# Minibinder mutations against a Flavobacterium ester cyclase

The binder covers a mostly helical surface near the N-terminus of an ester cyclase from Flavobacterium. Small nonpolar residues and a tyrosine form a patch there, bordered by acidic side chains and a turn from much later in the chain.

Target sequence: MKNEENRSVIQGLYAAINVKDFEYIKTLGHEKSEWFDIPFNSTTIGESSIVASWEKRFTIFPDVTYEIKNLIATDSYVIVQGIERGTHNGTLKLYEKEVEPKGTAIEVGFCDVYYLESGKILKANSNFDVCSLLRQLAA

Starting binder: SGKERARVKSLRDQISKLLAVFEKYNGQAQAEGKHVPQVQALLDEFKAVVATVKPDDDAATLAAKLSQSQDIYVRAIILRAQ

Predicted starting complex, target first:
């Protein structure tokens, strides 16, 4: 069933992210793939678009991991809600703010939406709780 | 149709690329000495699925075999993360 296949693809994506298996993650991309990172208001296009966002994330939170709390899969879309955890060890640039690292442990909710076709992620929208992140970093 | 043939080609390419990714991953596990027999067993299971791919498989069949192959690979990366 397409929804079960799509569920497995996205579960595999987060498993691969958590171990930094970028070679596998690249296999899920398409030359027309679009990644929209909502908090940064940025779009990346191409086969490596899926990797680029997490490569940037790892420069800020080198040990970041993702825990899936809820996954809703259809024949075309997968929605993931979960928790992002890591240690702030790189400069965070978010809009007009720059936040230098102090080694703060963070735990932030996220919600990502994926559109899939034939086992490939063609569109993705990423979001996380920016207010919670900034409060934790200011503490 | 042309769309079906393009989809078949894409799915075959994905299976081939995933095999190459898994073989590289298995080589890394061997070099590190971590979970070597277990990762090798999963690669063997993966290769058994790939061996079922036929020249006349349609896109739906190939998508199912790709999904099965991906599930096996994901088991290997979860295992190695332990």
């Amino acid at each position: 069933m397409k929804n079960e296949e799509n569920r497995s693809v996205i579960q595999g994506l987060y498993a691969a992210i958590n171990v930094k298996d970028f070679e596998y993650i690249k296999t899920l991309g398409h030359e027309k793939s679009e990644w929209f990172d909502i908090p940064f208001n940025s779009t990346t296009i191409g086969e490596s678009s899926i990797v680029a966002s997490w490569e940037k994330r790892f420069t800020i939170f080198p040990d970041v991991t993702y825990e899936i709390k809820n996954l809703i899969a259809t024949d075309s879309y997968v929605i993931v809600q979960g928790i992002e955890r890591g240690t702030h060890n790189g400069t965070l640039k978010l809009y007009e703010k720059e936040v230098e690292p102090k080694g703060t442990a963070i735990e932030v909710g996220f919600c990502d939406v994926y559109y899939l076709e034939s086992g490939k992620i063609l569109k993705a929208n990423s979001n996380f709780d920016v207010c919670s992140l900034l409060r934790q970093l200011a503490a | 149709s042309g769309k079906e043939r393009a989809r078949v080609k894409s799915l075959r390419d994905q299976i081939s690329k995933l095999l190459a990714v898994f073989e590289k991953y298995n080589g890394q596990a061997q070099a590190e000495g971590k979970h070597v027999p277990q990762v090798q067993a999963l690669l063997d299971e993966f290769k058994a699925v790939v061996a079922t791919v036929k020249p006349d498989d349609d896109a739906a069949t190939l998508a199912a075999k790709l999904s099965q192959s991906q599930d096996i690979y994901v088991r290997a990366i979860i295992l190695r993360a332990q």

The 82-residue minibinder meets this surface with helices 1 and 3. Each candidate is compared with its parent, the best design so far. Structures and outcomes alike are computed, so every effect on binding is a plausible estimate rather than a measurement.

## Candidate 1: S67→Y/I77→M

With S67→Y/I77→M, both in helix 3, predicted affinity falls. In the parent, S67 rests against target E5, and I77 covers target A15 and A16. The candidate cannot be placed reliably on the target. A bulky ring and a longer, flexible chain may fit these close contacts poorly, though their effects cannot be separated. The starting design remains the parent.

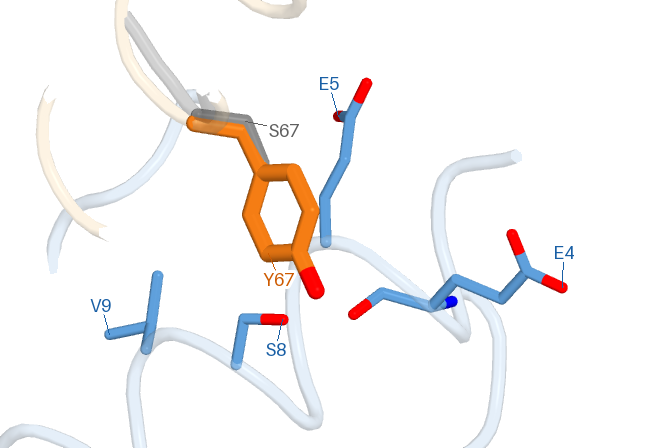
S67→Y overlaid on the parent's pose near target E4, E5, S8 and V9, with the old side chain gray, the new one orange and target residues blue. These views use one predicted model apiece and draw its polar contacts as dashes; the discussion ignores those that don't recur across predictions.

## Candidate 2: Q28→K/Q70→R

Q28→K/Q70→R raises predicted affinity sharply. In helix 3, Q70 only grazes target V9, Y24, L28 and G119, whereas R70 settles against V9 and Y24. Arginine's long chain and flat, charged tip plausibly suit a valine and an aromatic ring. Position 28 in helix 1 has no lasting contact either way, but nearby binder K24 gains a salt bridge to target E23. Either mutation could contribute, and both are carried forward.

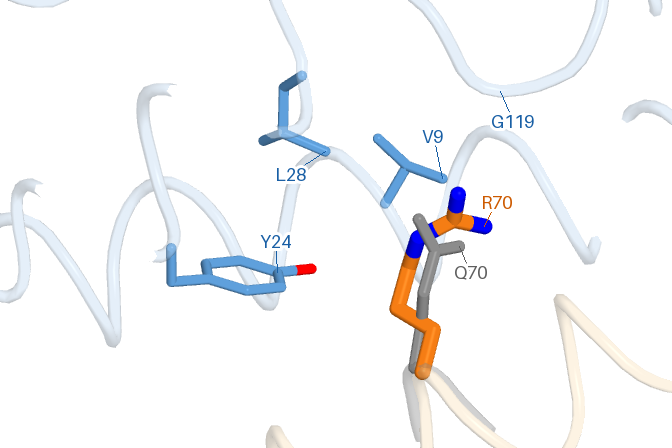
Q70→R with target V9, Y24, L28 and G119.

## Candidate 3: K17→N/Y73→F

Predicted affinity is essentially unchanged by K17→N/Y73→F. In helix 1, K17 loses a salt bridge to target E47, and N17 merely brushes target T27. In helix 3, F73 still meets target Y24 but lacks the hydroxyl that bonds to target D21. Helix 1 contacts also shift, with binder L18 moving from target Y24 to T27 and binder Y25 reaching target D21, perhaps offsetting the losses. The parent stays.

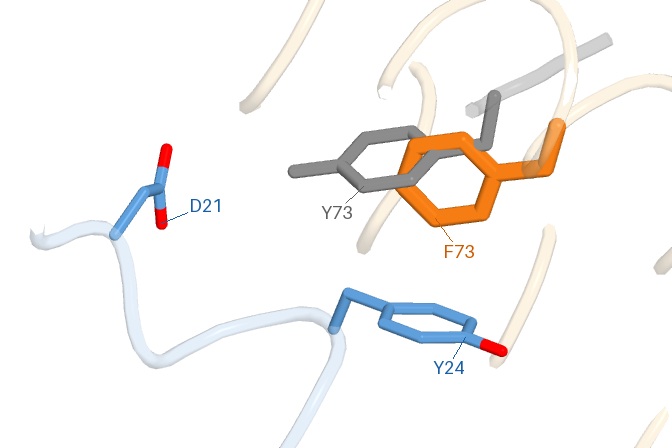
Y73→F beside target D21 and Y24.

## Candidate 4: Q14→Y/D71→Q/I77→M

For Q14→Y/D71→Q/I77→M, predicted affinity falls steeply. The parent's Q14, in helix 1, hydrogen-bonds to the backbone of target S118 and leans on target K120. Its D71 bonds to target S8, and its I77 touches target A15, A16 and Y24. No dependable binding mode emerges, possibly because well-spaced hydrogen bonds on both helices are disturbed at once. None of these mutations is kept.

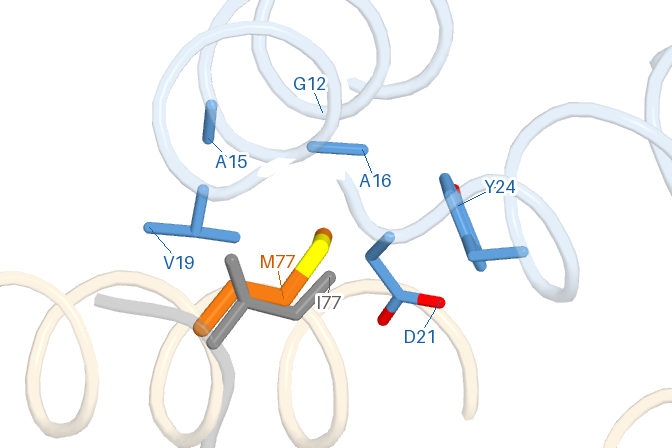
I77→M among target A15, A16, V19 and Y24.

## Candidate 5: S67→D/Y73→F

S67→D/Y73→F brings a large fall in predicted affinity and is discarded. S67 only skims target E5, while D67 presses a negative charge against that glutamate. F73 again loses the hydrogen bond to target D21. Binder K24 also loses its salt bridge to target E23, although binder K28 gains one to target D21. Since Y73→F is tolerated alongside K17→N in candidate 3, repulsion at position 67 is the likelier cause.

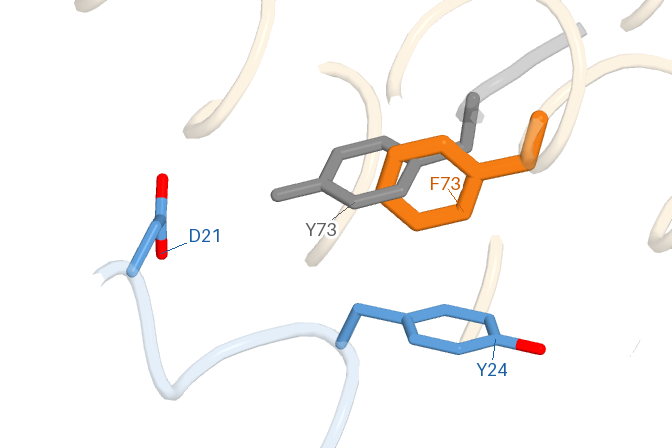
Y73→F with target D21 and Y24.

## Candidate 6: F22→L/A81→K

Predicted affinity falls far below the parent's with F22→L/A81→K. F22 in helix 1 makes no sustained target contact, and A81, at the end of helix 3, hardly reaches target V19. The candidate's placement is uncertain, and these contacts do little to explain why. F22 may support the binder's own fold, or lysine may sit badly beside the valine. The parent is retained.

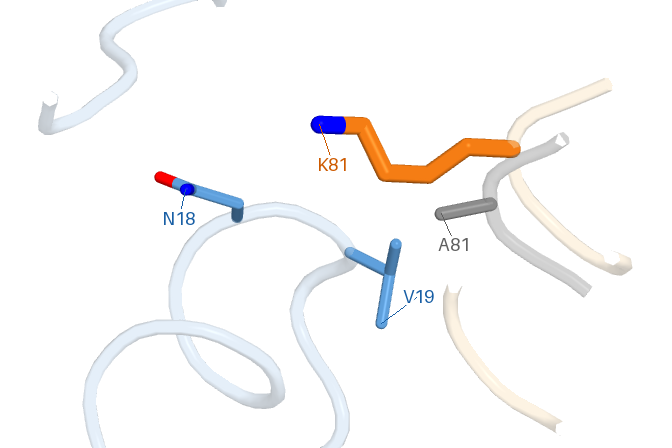
A81→K near target N18 and V19.

## Candidate 7: P37→E/S69→T/I78→A

With P37→E/S69→T/I78→A, predicted affinity rises. Positions 37 in helix 2 and 69 in helix 3 have no persistent target contact before or after. A78 gives up isoleucine's faint touch on target A15, and binder I77 loses contact with target Y24, so the contacts do not explain the gain. Replacing a proline may steady helix 2, but that is conjecture. All three mutations join the parent.

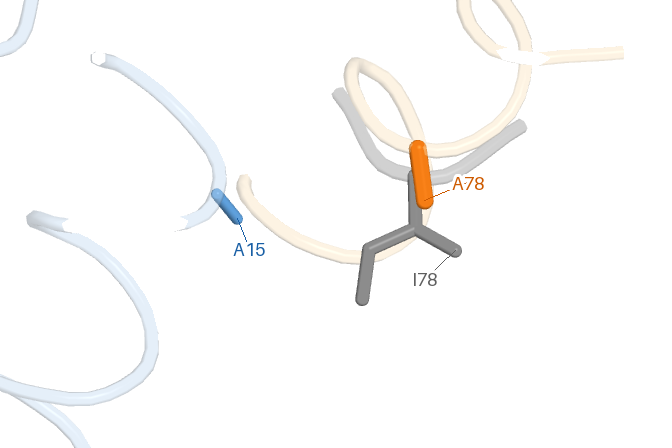
I78→A beside target A15.

## Candidate 8: R70→K/R80→L

R70→K/R80→L lowers predicted affinity greatly. The parent's R70 lies against target V9 and Y24 and hydrogen-bonds to the backbone of target G119. Farther along helix 3, R80 rests on target V19. The candidate finds no convincing pose. Lysine keeps the charge but lacks arginine's broad hydrogen-bonding tip, so charge alone may be insufficient, though losing R80 could matter as much. Both arginines stay.

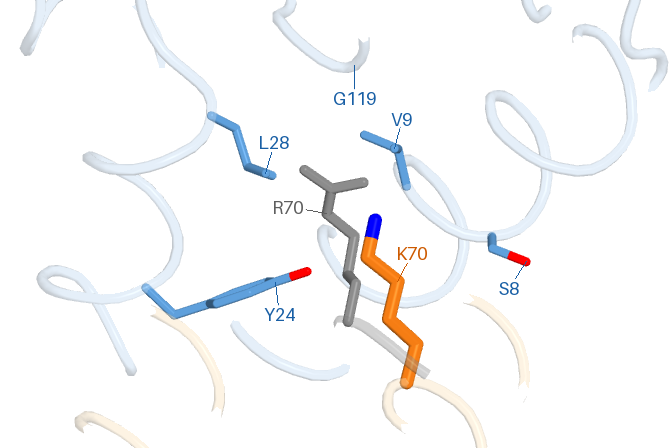
R70→K among target S8, V9, Y24, L28 and G119.

## Candidate 9: D71→V/Y73→L/R80→M

Under D71→V/Y73→L/R80→M, predicted affinity falls heavily. In the parent, these helix 3 residues supply hydrogen bonds to target S8 and D21 and packing against target Y24 and V19. The nonpolar replacements cannot make those bonds, and no reliable complex is modelled. Extra hydrophobicity seems a poor substitute for matching the target's polar groups, and the candidate is dropped.

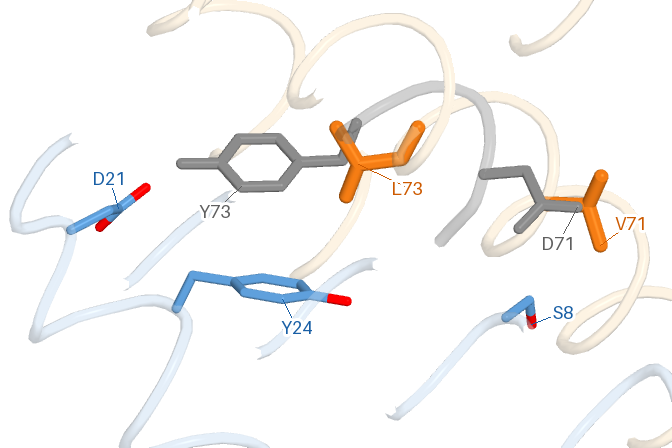
Y73→L and D71→V with target S8, D21 and Y24.

## Candidate 10: R70→N/R80→E

A large fall in predicted affinity follows R70→N/R80→E. The parent's arginines reach target V9, Y24, G119 and V19, while the candidate's position is unresolved. Asparagine is probably too short to span R70's contacts, and the pair makes the binder more negative against an already acidic surface. Neither mutation is adopted.

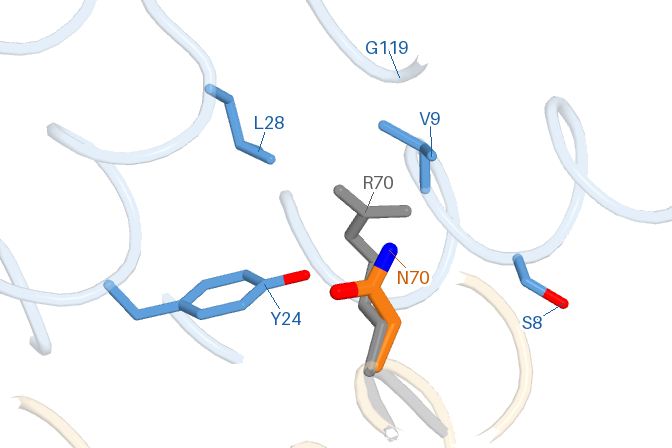
R70→N overlaid on the parent's pose near target V9, Y24 and G119.

## Candidate 11: D13→E/R70→E/I77→V

D13→E/R70→E/I77→V sends predicted affinity far down, and the binder docks differently. E70 lies on target V19, away from arginine's site at target V9, Y24 and G119. V77 meets target Y24 instead of A15, A16 and V19. Position 13 in helix 1 has no stable contact in either form. Charge reversal and a smaller nonpolar side chain may together disfavor the original arrangement. The parent stands.

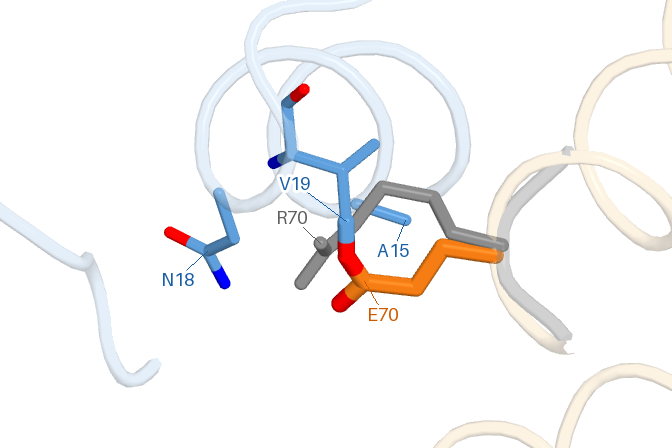
R70→E near target A15, N18 and V19, with the parent overlaid on the candidate's pose.

## Candidate 12: Q14→R/A63→I/R70→E

Predicted affinity falls sharply with Q14→R/A63→I/R70→E. The parent's Q14 and R70 hydrogen-bond to the backbone of target S118 and G119, respectively, while A63 in helix 3 scarcely meets target E5. The new contacts cannot be assigned with confidence. Disturbing both links to the same target turn is a plausible cause, although added bulk at position 63 may contribute. The candidate is set aside.

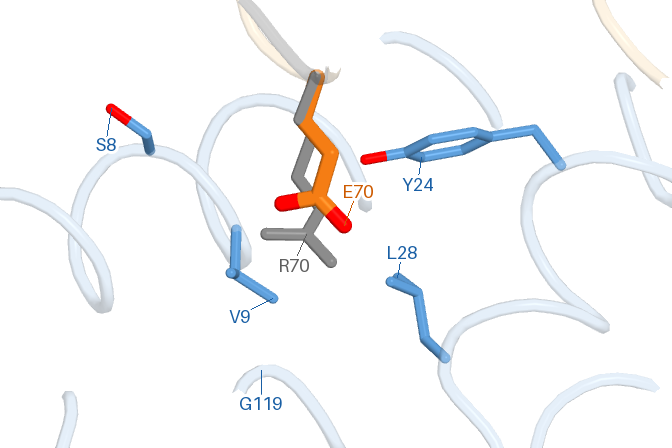
R70→E overlaid on the parent's pose near target V9, Y24 and G119.

## Candidate 13: L19→E/A76→L

L19→E/A76→L raises predicted affinity. Neither position 19 in helix 1 nor 76 in helix 3 holds a target contact, before or after. Elsewhere, target D21 gains a salt bridge from binder K24, plus a hydrogen bond and packing from binder Y25. Binder R70, V74 and I77 lose contacts with target G119, G12 and A16, respectively. The effect looks indirect, perhaps an adjustment between helices that favors pairing with the aspartate. Both mutations are carried forward.

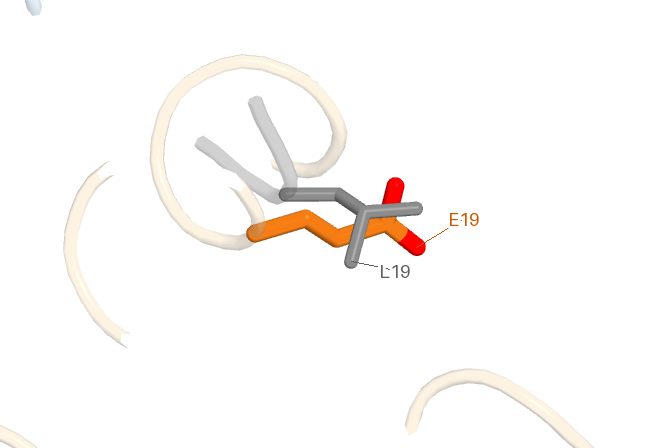
L19→E, with no target residue close enough to be drawn.

## Candidate 14: K17→R/V74→L

With K17→R/V74→L, predicted affinity falls a long way. The parent's K17 rests on target T27, and its V74, in helix 3, on target Q11. The candidate takes another pose, with R17 against target E67 and I68, and L74 against target D21. Both mutations preserve chemical character but add size, which the original fit may not accommodate. The parent is unchanged.

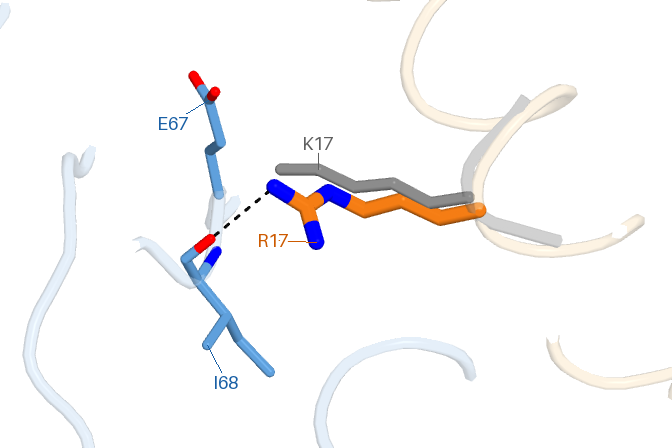
K17→R near target E67 and I68, with the parent overlaid on the candidate's pose.

## Candidate 15: R7→F/V74→Q

R7→F/V74→Q produces a steep fall in predicted affinity and is not kept. In the parent, R7 in helix 1 forms a salt bridge with target E117, and V74 touches target Q11. No trustworthy pose results. Phenylalanine cannot pair with the glutamate, and glutamine, like leucine before it, may be too long for position 74.

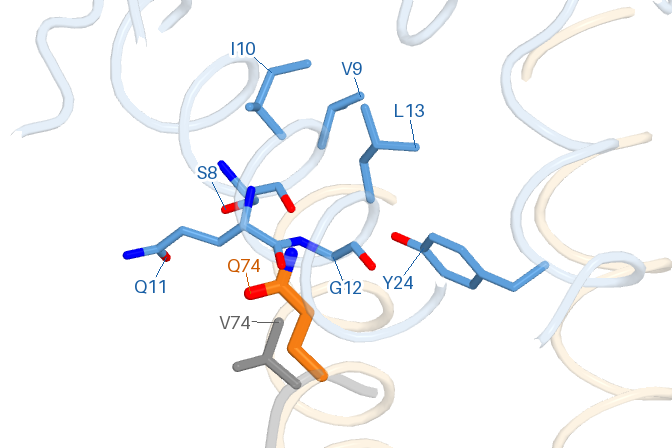
V74→Q overlaid on the parent's pose near target S8, Q11, G12 and Y24.

## Candidate 16: L11→R/Q14→H

For L11→R/Q14→H, both in helix 1, predicted affinity falls greatly. The parent's L11 sits against target S118, while Q14 bonds to that serine's backbone and lies along target K120. The candidate has no well-defined placement. Arginine may crowd the turn, and histidine may miss glutamine's hydrogen-bond geometry. The parent is kept.

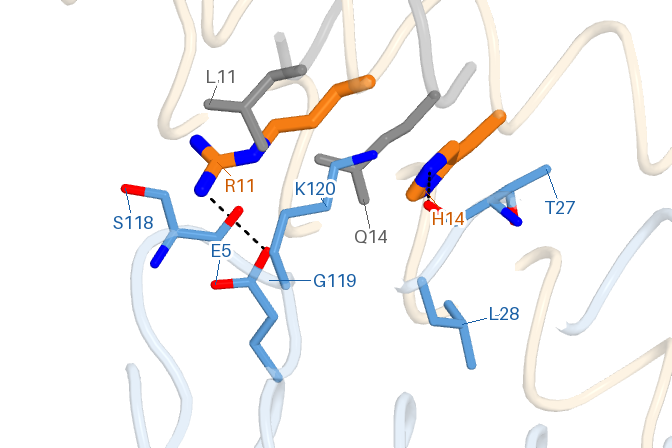
Q14→H and L11→R with target T27, S118, G119 and K120.

## The resulting design

Candidate 13 is the best overall, with a confidently modelled interface and predicted affinity far above the start. It carries L19→E/Q28→K/P37→E/S69→T/Q70→R/A76→L/I78→A.

Final binder: SGKERARVKSLRDQISKLEAVFEKYNGKAQAEGKHVEQVQALLDEFKAVVATVKPDDDAATLAAKLSQTRDIYVRLIALRAQ

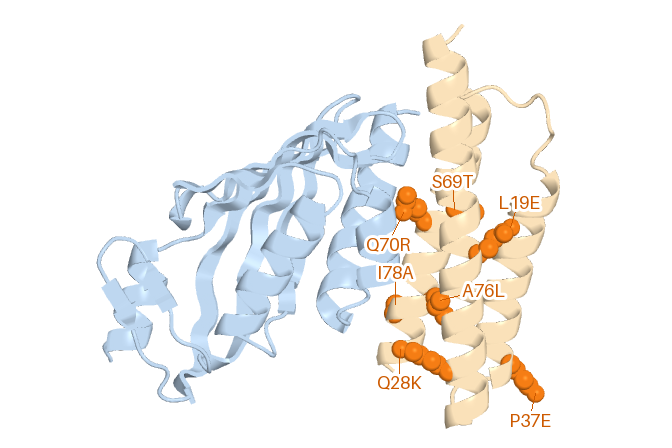
The whole final complex, with the target pale blue, the binder pale orange and side chains that differ from the start as orange spheres.

## What this target wants from a binder

On helix 3, the predictions favor arginine at position 70, which in the final model lies against target S8 and V9 and hydrogen-bonds to target Y24 and T27. Every candidate replacing it fares much worse, though always with other mutations present. Short polar S67 and D71 bond to target S8. An aromatic ring at 73 covers target G12, A16 and Y24, and its hydroxyl bond to target D21 may be dispensable. Compact V74 suits target Q11, and branched, nonpolar I77 suits target A15 and V19.

On helix 1, the favored pattern answers the acidic border: R7 pairs with target E117, K24 with target D21 and E23, and Y25 hydrogen-bonds to target D21. Binder L11 and Q14 hold the turn at target S118, while binder K17, L18 and V21 pack against target T27, Y24 and E23.

The predictions argue against acidic residues at binder positions 67 and 70, larger side chains at 74, replacing Q14 or I77, and removing several polar contacts together, although all of this is inferred from combined mutations. They also favor exploring beyond the interface, since R70 is the only retained mutation in steady contact with the target.